# Reshaping a minibinder against a PepSY domain-containing protein

A helical tyrosine, flanked by aliphatic side chains and lying near an open strand edge, marks this site on a PepSY domain-containing protein from Pseudomonadota. Every structure and every effect on binding described here is predicted by computation, not measured.

Target: MALAAVWAAASGLAGFLSLQTANAATPATRNCTMDAIKQSICIYEAILADVDKNYPMRGGGGIGRIVQNSTTSYSIYILQEEREDVRKYTVQVDPKGKVTILSVTEETITH

Starting binder, 71 residues: EEVIEIKGLDYPLDPFAVLDKAKELAEKGGYYLFAIEILYSKKNGKPDMVIFYFYTESGEPKIFRVKIKQN

Predicted structure:
Amino acid sequence: MALAAVWAAASGLAGFLSLQTANAATPATRNCTMDAIKQSICIYEAILADVDKNYPMRGGGGIGRIVQNSTTSYSIYILQEEREDVRKYTVQVDPKGKVTILSVTEETITH
Amino acid sequence: EEVIEIKGLDYPLDPFAVLDKAKELAEKGGYYLFAIEILYSKKNGKPDMVIFYFYTESGEPKIFRVKIKQN
């Protein structure tokens, strides 16, 4: 996997925190291994919780994949019988690790 | 790419249990979660495998394939 862009996506956990100030990320150094690992997972927890609460699965459906698009953007793909629903999440992680969903956009791919 | 077959997810598949497995793998290896993919059997439509996509601190990919036990 030659995903050099992954570093930008991977630092999204700490990168957003640095965006809260022009003095930026200096204390977070964004690559704190244990904090960053926990943050990378907690974002997926928040997305799954939102889906579970706000998107009742329809008959025959199931989660196909959840993917990090960038440091602040994540997509969950939900498979249905003749379509795929995509929910694209924009998230914020505060210095205490609280994940806030700022927006959700939905797209349906029909075939 | 490294593929490791690990048991530990039961049918029916609970998405939060999938994430708990991701936490276990990430904590043990020091990996960052990049993506989760659930594969469904073409024969019966049930989920039969979960693929965890991680990367390491050096940016190398780590991929785990976890088979979902049927019945």

The binder's first helix lies against target Ile41, Tyr44, Glu45 and Leu48, while its second strand pairs with the target's strand through Gly64, Ile66 and Gln68. Each trial alters the parent sequence, meaning the best design so far, and every swap is in the binder.

## 1. Tyr32 to Phe

This swap leaves predicted binding about the same, and the parent sequence stays. Either ring rests against target Ala36 and Ile37, so the hydroxyl appears to add little.

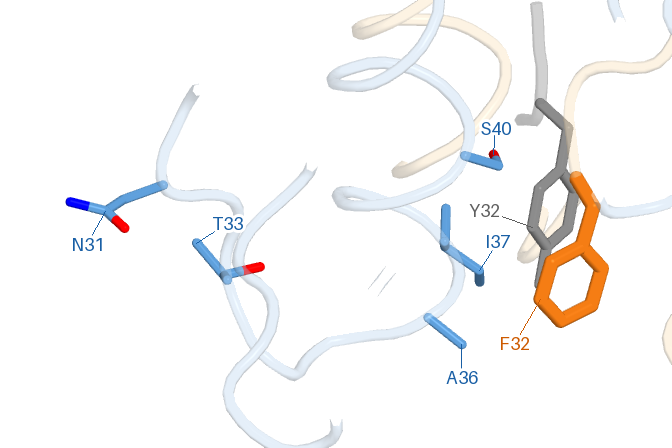
Tyr32 to Phe near target Ala36 and Ile37, with the old side chain gray, the new one orange and target residues blue. Dashes in these pictures mark polar contacts in a single prediction; the discussion ignores those that don't recur across predictions.

## 2. Gly30 to Glu, Tyr40 to Met

With these swaps the modelled interface deteriorates sharply. Tyr40 fits against target Gly62, Ile63 and Leu79 and hydrogen-bonds to the Ile63 backbone; methionine merely grazes Leu79. Glu30 gains contact with target Ile37. Losing the ring and its hydrogen bond is the likelier cost, though neither swap is isolated.

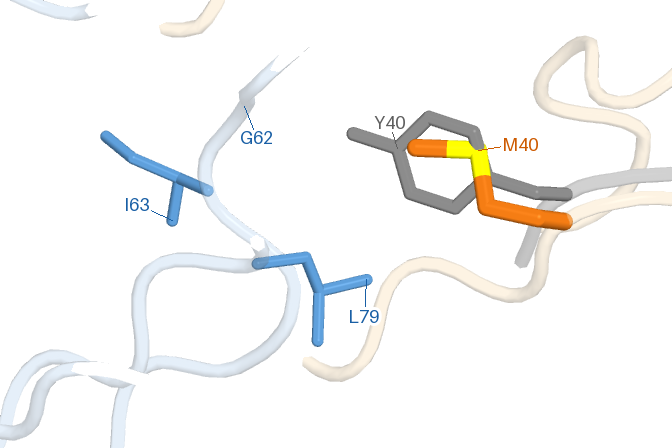
Tyr40 to Met, with target Gly62, Ile63 and Leu79.

## 3. Ile38 to Gln, Tyr55 to His

This pair is predicted to bind worse. Gln38 keeps the strand pairing with target Gly64 but trades nonpolar contact with Ile63 for a backbone hydrogen bond, perhaps a poor exchange on a hydrophobic patch. Binder Tyr40 also loses its packing against Ile63, and His55 gives up a faint contact with target Gln68.

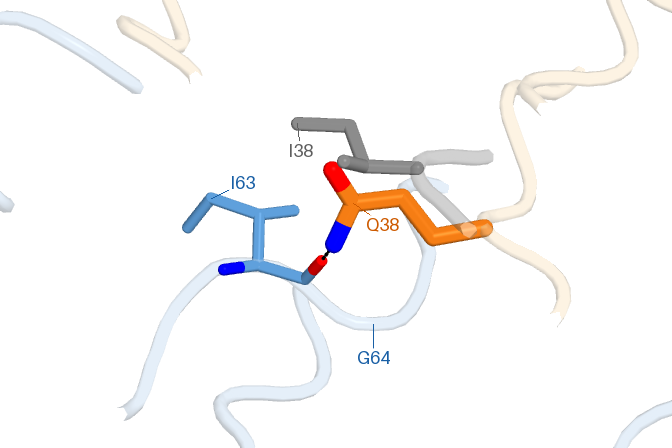
Ile38 to Gln beside target Ile63 and Gly64.

## 4. Lys23 to Glu

The reversed charge makes the design more likely to bind, by the model, and it becomes the parent sequence. This helix position still touches target Ile41 but exchanges a salt bridge with Glu45 for bridges with Arg30 and Lys38. The binder shifts, and its Asp20 and Glu27 now pair with Arg30 and Lys38 respectively. That charge matching apparently outweighs the loss of binder Pro15 and Phe16 from target Leu48.

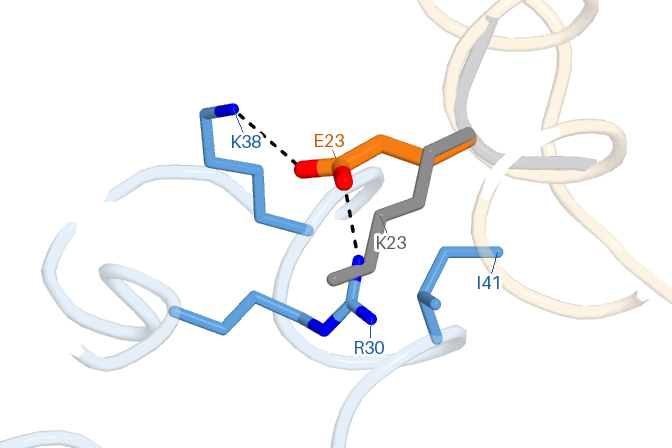
Lys23 to Glu among target Arg30, Lys38 and Ile41, with the old binder overlaid on the new pose.

## 5. Glu23 to Asn, Glu37 to Arg

Here the modelled interface deteriorates. Neutral Asn23 keeps contact with target Ile41 but loses the salt bridges, while Arg37 puts positive charge beside target Arg65. Either electrostatic change could be responsible.

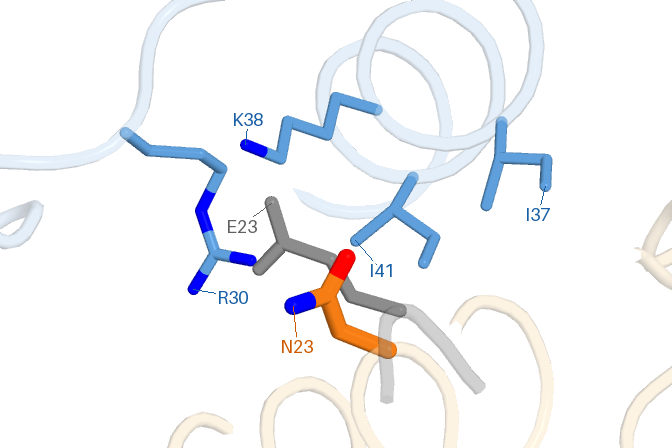
Glu23 to Asn, with target Arg30, Lys38 and Ile41.

## 6. Leu13 to His, Tyr40 to Phe

The result is less likely to bind, by the model. Without the hydroxyl, Phe40 cannot hydrogen-bond to target Ile63 and holds only Leu79 in a shifted pose. His13, in a loop, loses a marginal contact with target Trp7. An aromatic ring alone may not suffice at position 40.

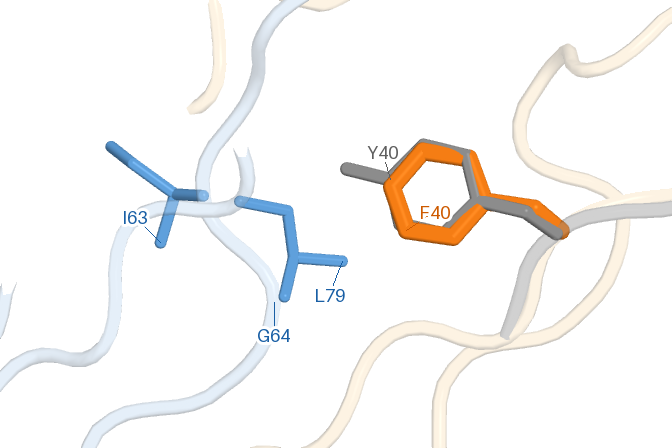
Tyr40 to Phe near target Ile63 and Leu79, with the old binder overlaid on the new pose.

## 7. Tyr31 to His, Ile38 to Val

Predicted binding is worse with these swaps. The shorter Val38 keeps its backbone bond to target Gly64 but no longer reaches Trp7 or Ile63. His31 settles against target Ile37 and the pose moves, yet the new contacts do not seem to compensate.

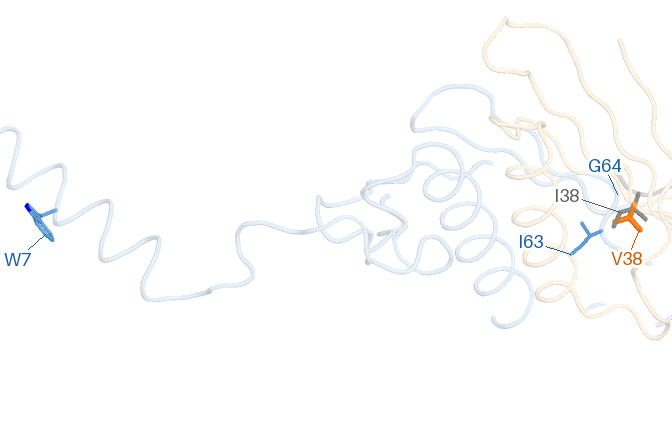
Ile38 to Val, with target Trp7, Ile63 and Gly64.

## 8. Phe16 to Tyr, Leu33 to Tyr, Phe34 to Ser, Tyr40 to His

Together these make the design far less likely to bind, by the model. In a shifted pose, Ser34 lacks the backbone hydrogen bonds to target Tyr44 and Gln68, and Tyr33 trades target Ile41 for Ser40. Tyr16 gains contact along the target helix, while His40 still hydrogen-bonds to target Ile63 but no longer nestles against it. Frayed strand pairing may contribute, but blame cannot be assigned to one swap.

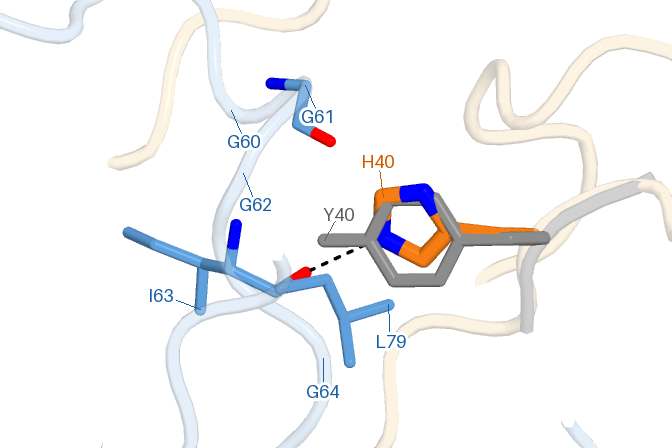
Tyr40 to His beside target Gly61, Gly62, Ile63 and Leu79, with the old binder overlaid on the new pose.

## 9. Ala22 to Ser, Tyr32 to Lys

The modelled interface deteriorates with this pair. Lys32 abandons target Ala36 and Ile37 and only brushes Gln68, whereas position 22 stays at the fringe of target Ile41. Since phenylalanine is tolerated at 32, that nonpolar patch plausibly prefers a ring to a charge.

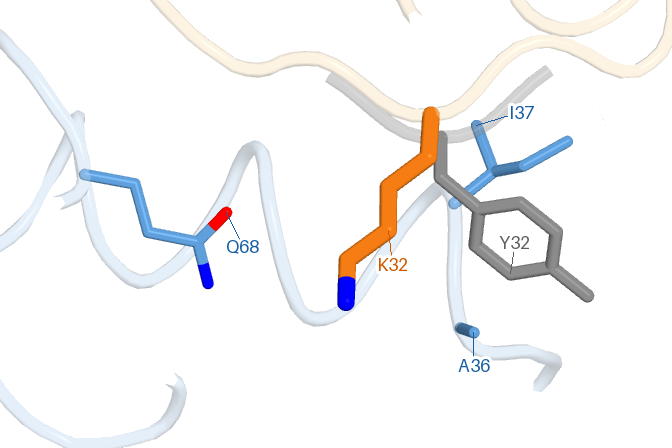
Tyr32 to Lys, with target Ala36, Ile37 and Gln68.

## 10. Glu23 to Trp, Tyr40 to Leu

This variant is predicted to bind much worse. Trp23 spreads over target Arg30, Lys38, Ile41 and Cys42 but cannot form salt bridges. As the pose shifts, Leu40 leaves the Ile63 region for target Gly15 and Phe16. Hydrophobic contact seems a poor substitute for the lost polar interactions.

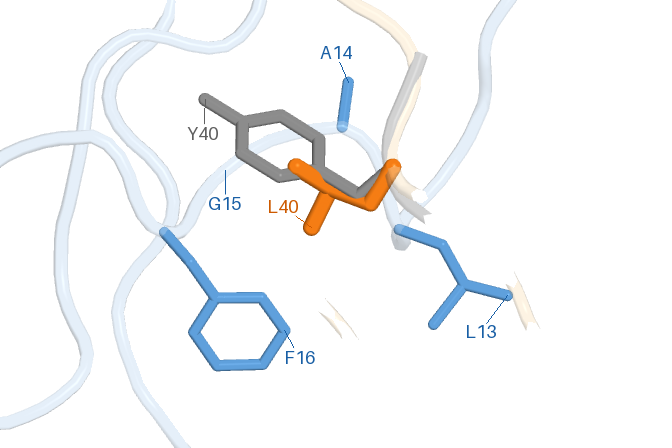
Tyr40 to Leu near target Gly15 and Phe16, with the old binder overlaid on the new pose.

## 11. Pro15 to Tyr

This single swap is predicted to bind worse. Proline touches target Trp7; tyrosine instead reaches Leu48, Met57 and Ile63 and hydrogen-bonds to the Ile63 backbone, with the binder repositioned. These richer contacts do not explain the decline. Proline may help shape the start of the binder helix.

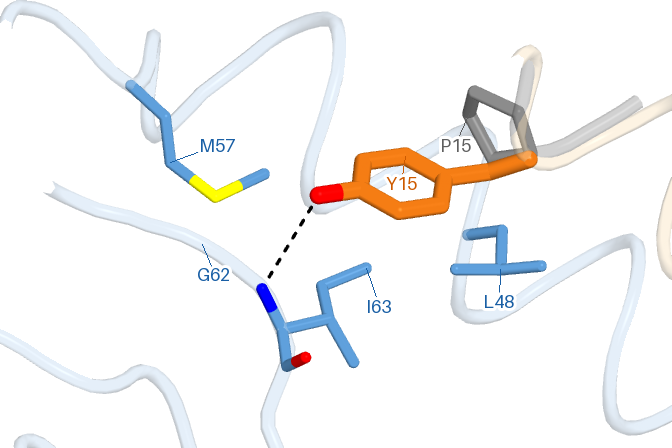
Pro15 to Tyr among target Leu48, Met57 and Ile63, with the old binder overlaid on the new pose.

## 12. Pro15 to Leu, Leu19 to Phe

By the model, this combination is less likely to bind. Leu15 has no lasting target contact, while Phe19 adds target Ile41 to leucine's partners Tyr44, Glu45 and Leu48. The pose shifts, and either the missing proline or the bulkier ring could be the cause.

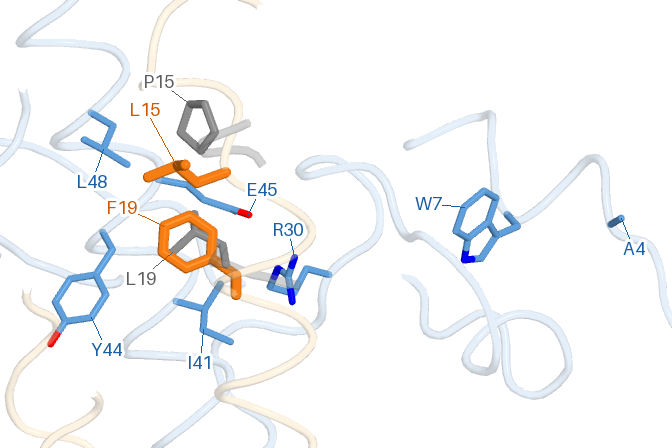
Pro15 to Leu and Leu19 to Phe, with target Trp7, Ile41, Tyr44, Glu45 and Leu48.

## 13. Tyr32 to Phe, Phe34 to Tyr, Asn44 to Thr, Lys46 to Arg

The modelled interface improves, and all four swaps enter the parent sequence. The contacts offer no explanation: Phe32 still meets target Ala36 and Ile37, Tyr34 keeps the backbone bonds to target Tyr44 and Gln68, and binder loop positions 44 and 46 make no stable contact. Tyr32 to Phe is neutral alone in trial 1, so the gain may involve the others.

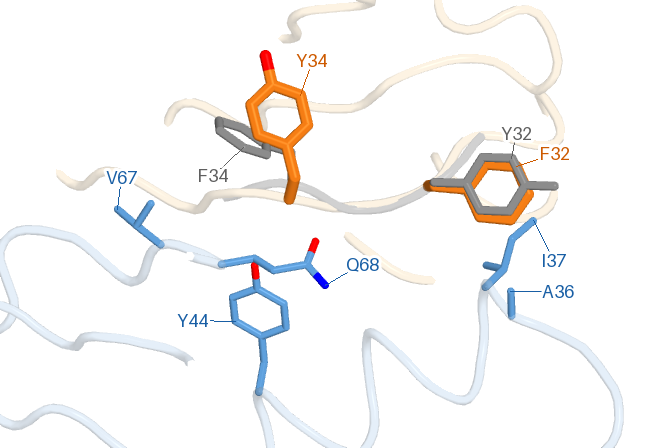
Tyr32 to Phe and Phe34 to Tyr, with target Ala36, Ile37, Tyr44 and Gln68.

## 14. Ala26 to Ser, Tyr34 to Gly

Predicted binding is essentially unchanged, so the parent sequence stands. Gly34 preserves the hydrogen bonds to target Tyr44 and Gln68 despite a shift in pose, suggesting that this position works mainly through its backbone. Ser26 only skims target Ile37 and Ile41.

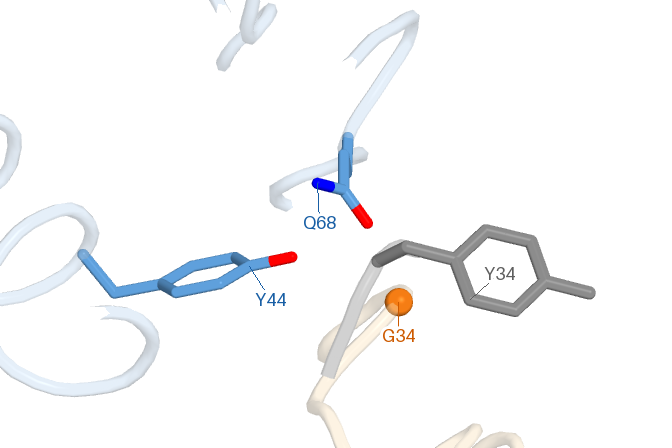
Tyr34 to Gly beside target Tyr44 and Gln68.

## 15. Phe16 to Leu, Ile38 to Trp

This design is predicted to bind better and becomes the parent sequence. Trp38 keeps the Gly64 pairing and extends isoleucine's contact with target Ile63 to Arg65 and Ile66. Leu16 sits against target Glu45, which phenylalanine scarcely reaches. The broad indole plausibly covers the strand better, although either swap may contribute.

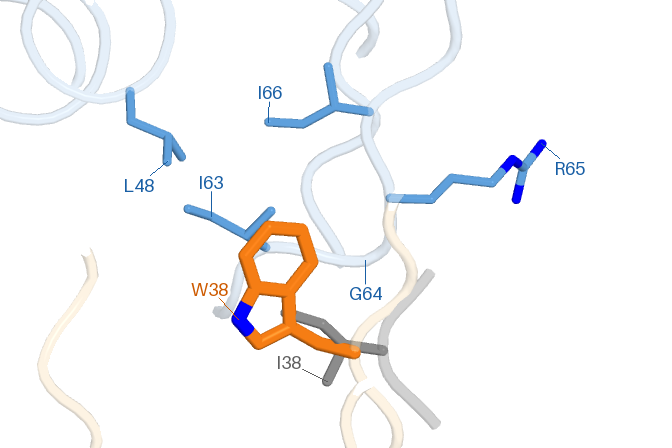
Ile38 to Trp, with target Ile63, Gly64, Arg65 and Ile66.

## 16. Trp38 to Leu, Tyr40 to His

The modelled interface deteriorates severely. Leu38 retains only the backbone bond to target Gly64, and His40 has just glancing contact with target Ala10 and Ile63. The binder moves, and its Glu23 leaves target Ile41. Shrinking both aromatics probably loosens this end of the strand.

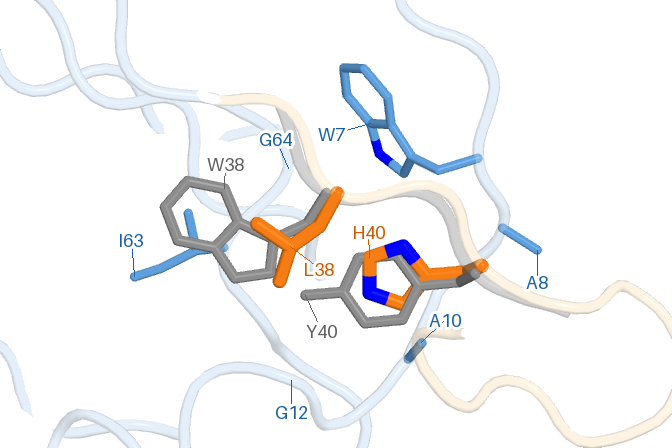
Trp38 to Leu and Tyr40 to His near target Ala10, Ile63 and Gly64, with the old binder overlaid on the new pose.

## 17. Glu27 to Leu, Leu33 to His

These swaps leave the design less likely to bind, by the model. Leu27 touches target Lys38 but cannot pair with its charge, and binder Glu23 also loses that salt bridge as the pose shifts. His33 adds target Ser40 and Ile41 to its Tyr44 contact, apparently without offsetting the loss.

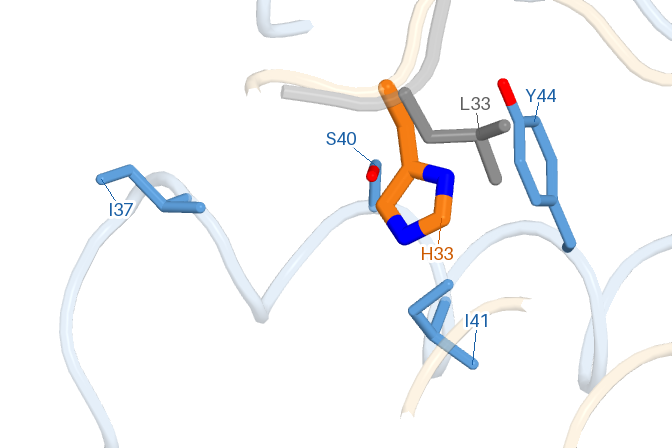
Leu33 to His among target Ser40, Ile41 and Tyr44.

## The resulting design and what the target wants

The best design comes from trial 15 and also carries the swaps from trials 4 and 13. It is predicted to bind far better than the start, with a confidently modelled interface.

Final binder: EEVIEIKGLDYPLDPLAVLDKAEELAEKGGYFLYAIEWLYSKKTGRPDMVIFYFYTESGEPKIFRVKIKQN

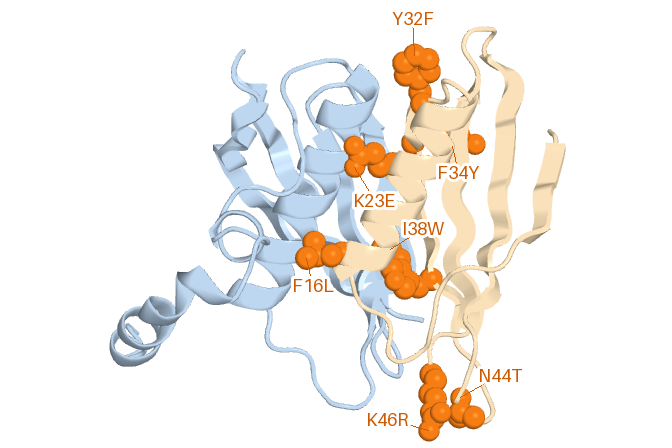
The final complex, with the target pale blue, the binder pale orange and side chains that differ from the start as orange spheres.

The predictions favor a binder strand whose backbone pairs with target Gln68, Ile66 and Gly64 through positions 34, 36 and 38. They favor a large hydrophobic side chain at 38, with tryptophan in the best design, and tyrosine at 40, which both packs and hydrogen-bonds at target Ile63. Every variant lacking Tyr40 fares worse, though each carries other swaps.

On the binder helix, they favor acidic Asp20, Glu23 and Glu27 facing target Arg30 and Lys38; glutamate at 23 is the one gain isolated by a single swap. Leu19, Leu33 and Ile36 supply nonpolar contact around target Tyr44. Position 32 accepts tyrosine or phenylalanine, and the side chain at 34 appears dispensable.

The predictions disfavor replacing Pro15 and, less certainly, smaller or polar residues at 38, neutralizing the acidic helix face, or positive charge at 32 or 37. Additional contacts alone are no assurance of better predicted binding.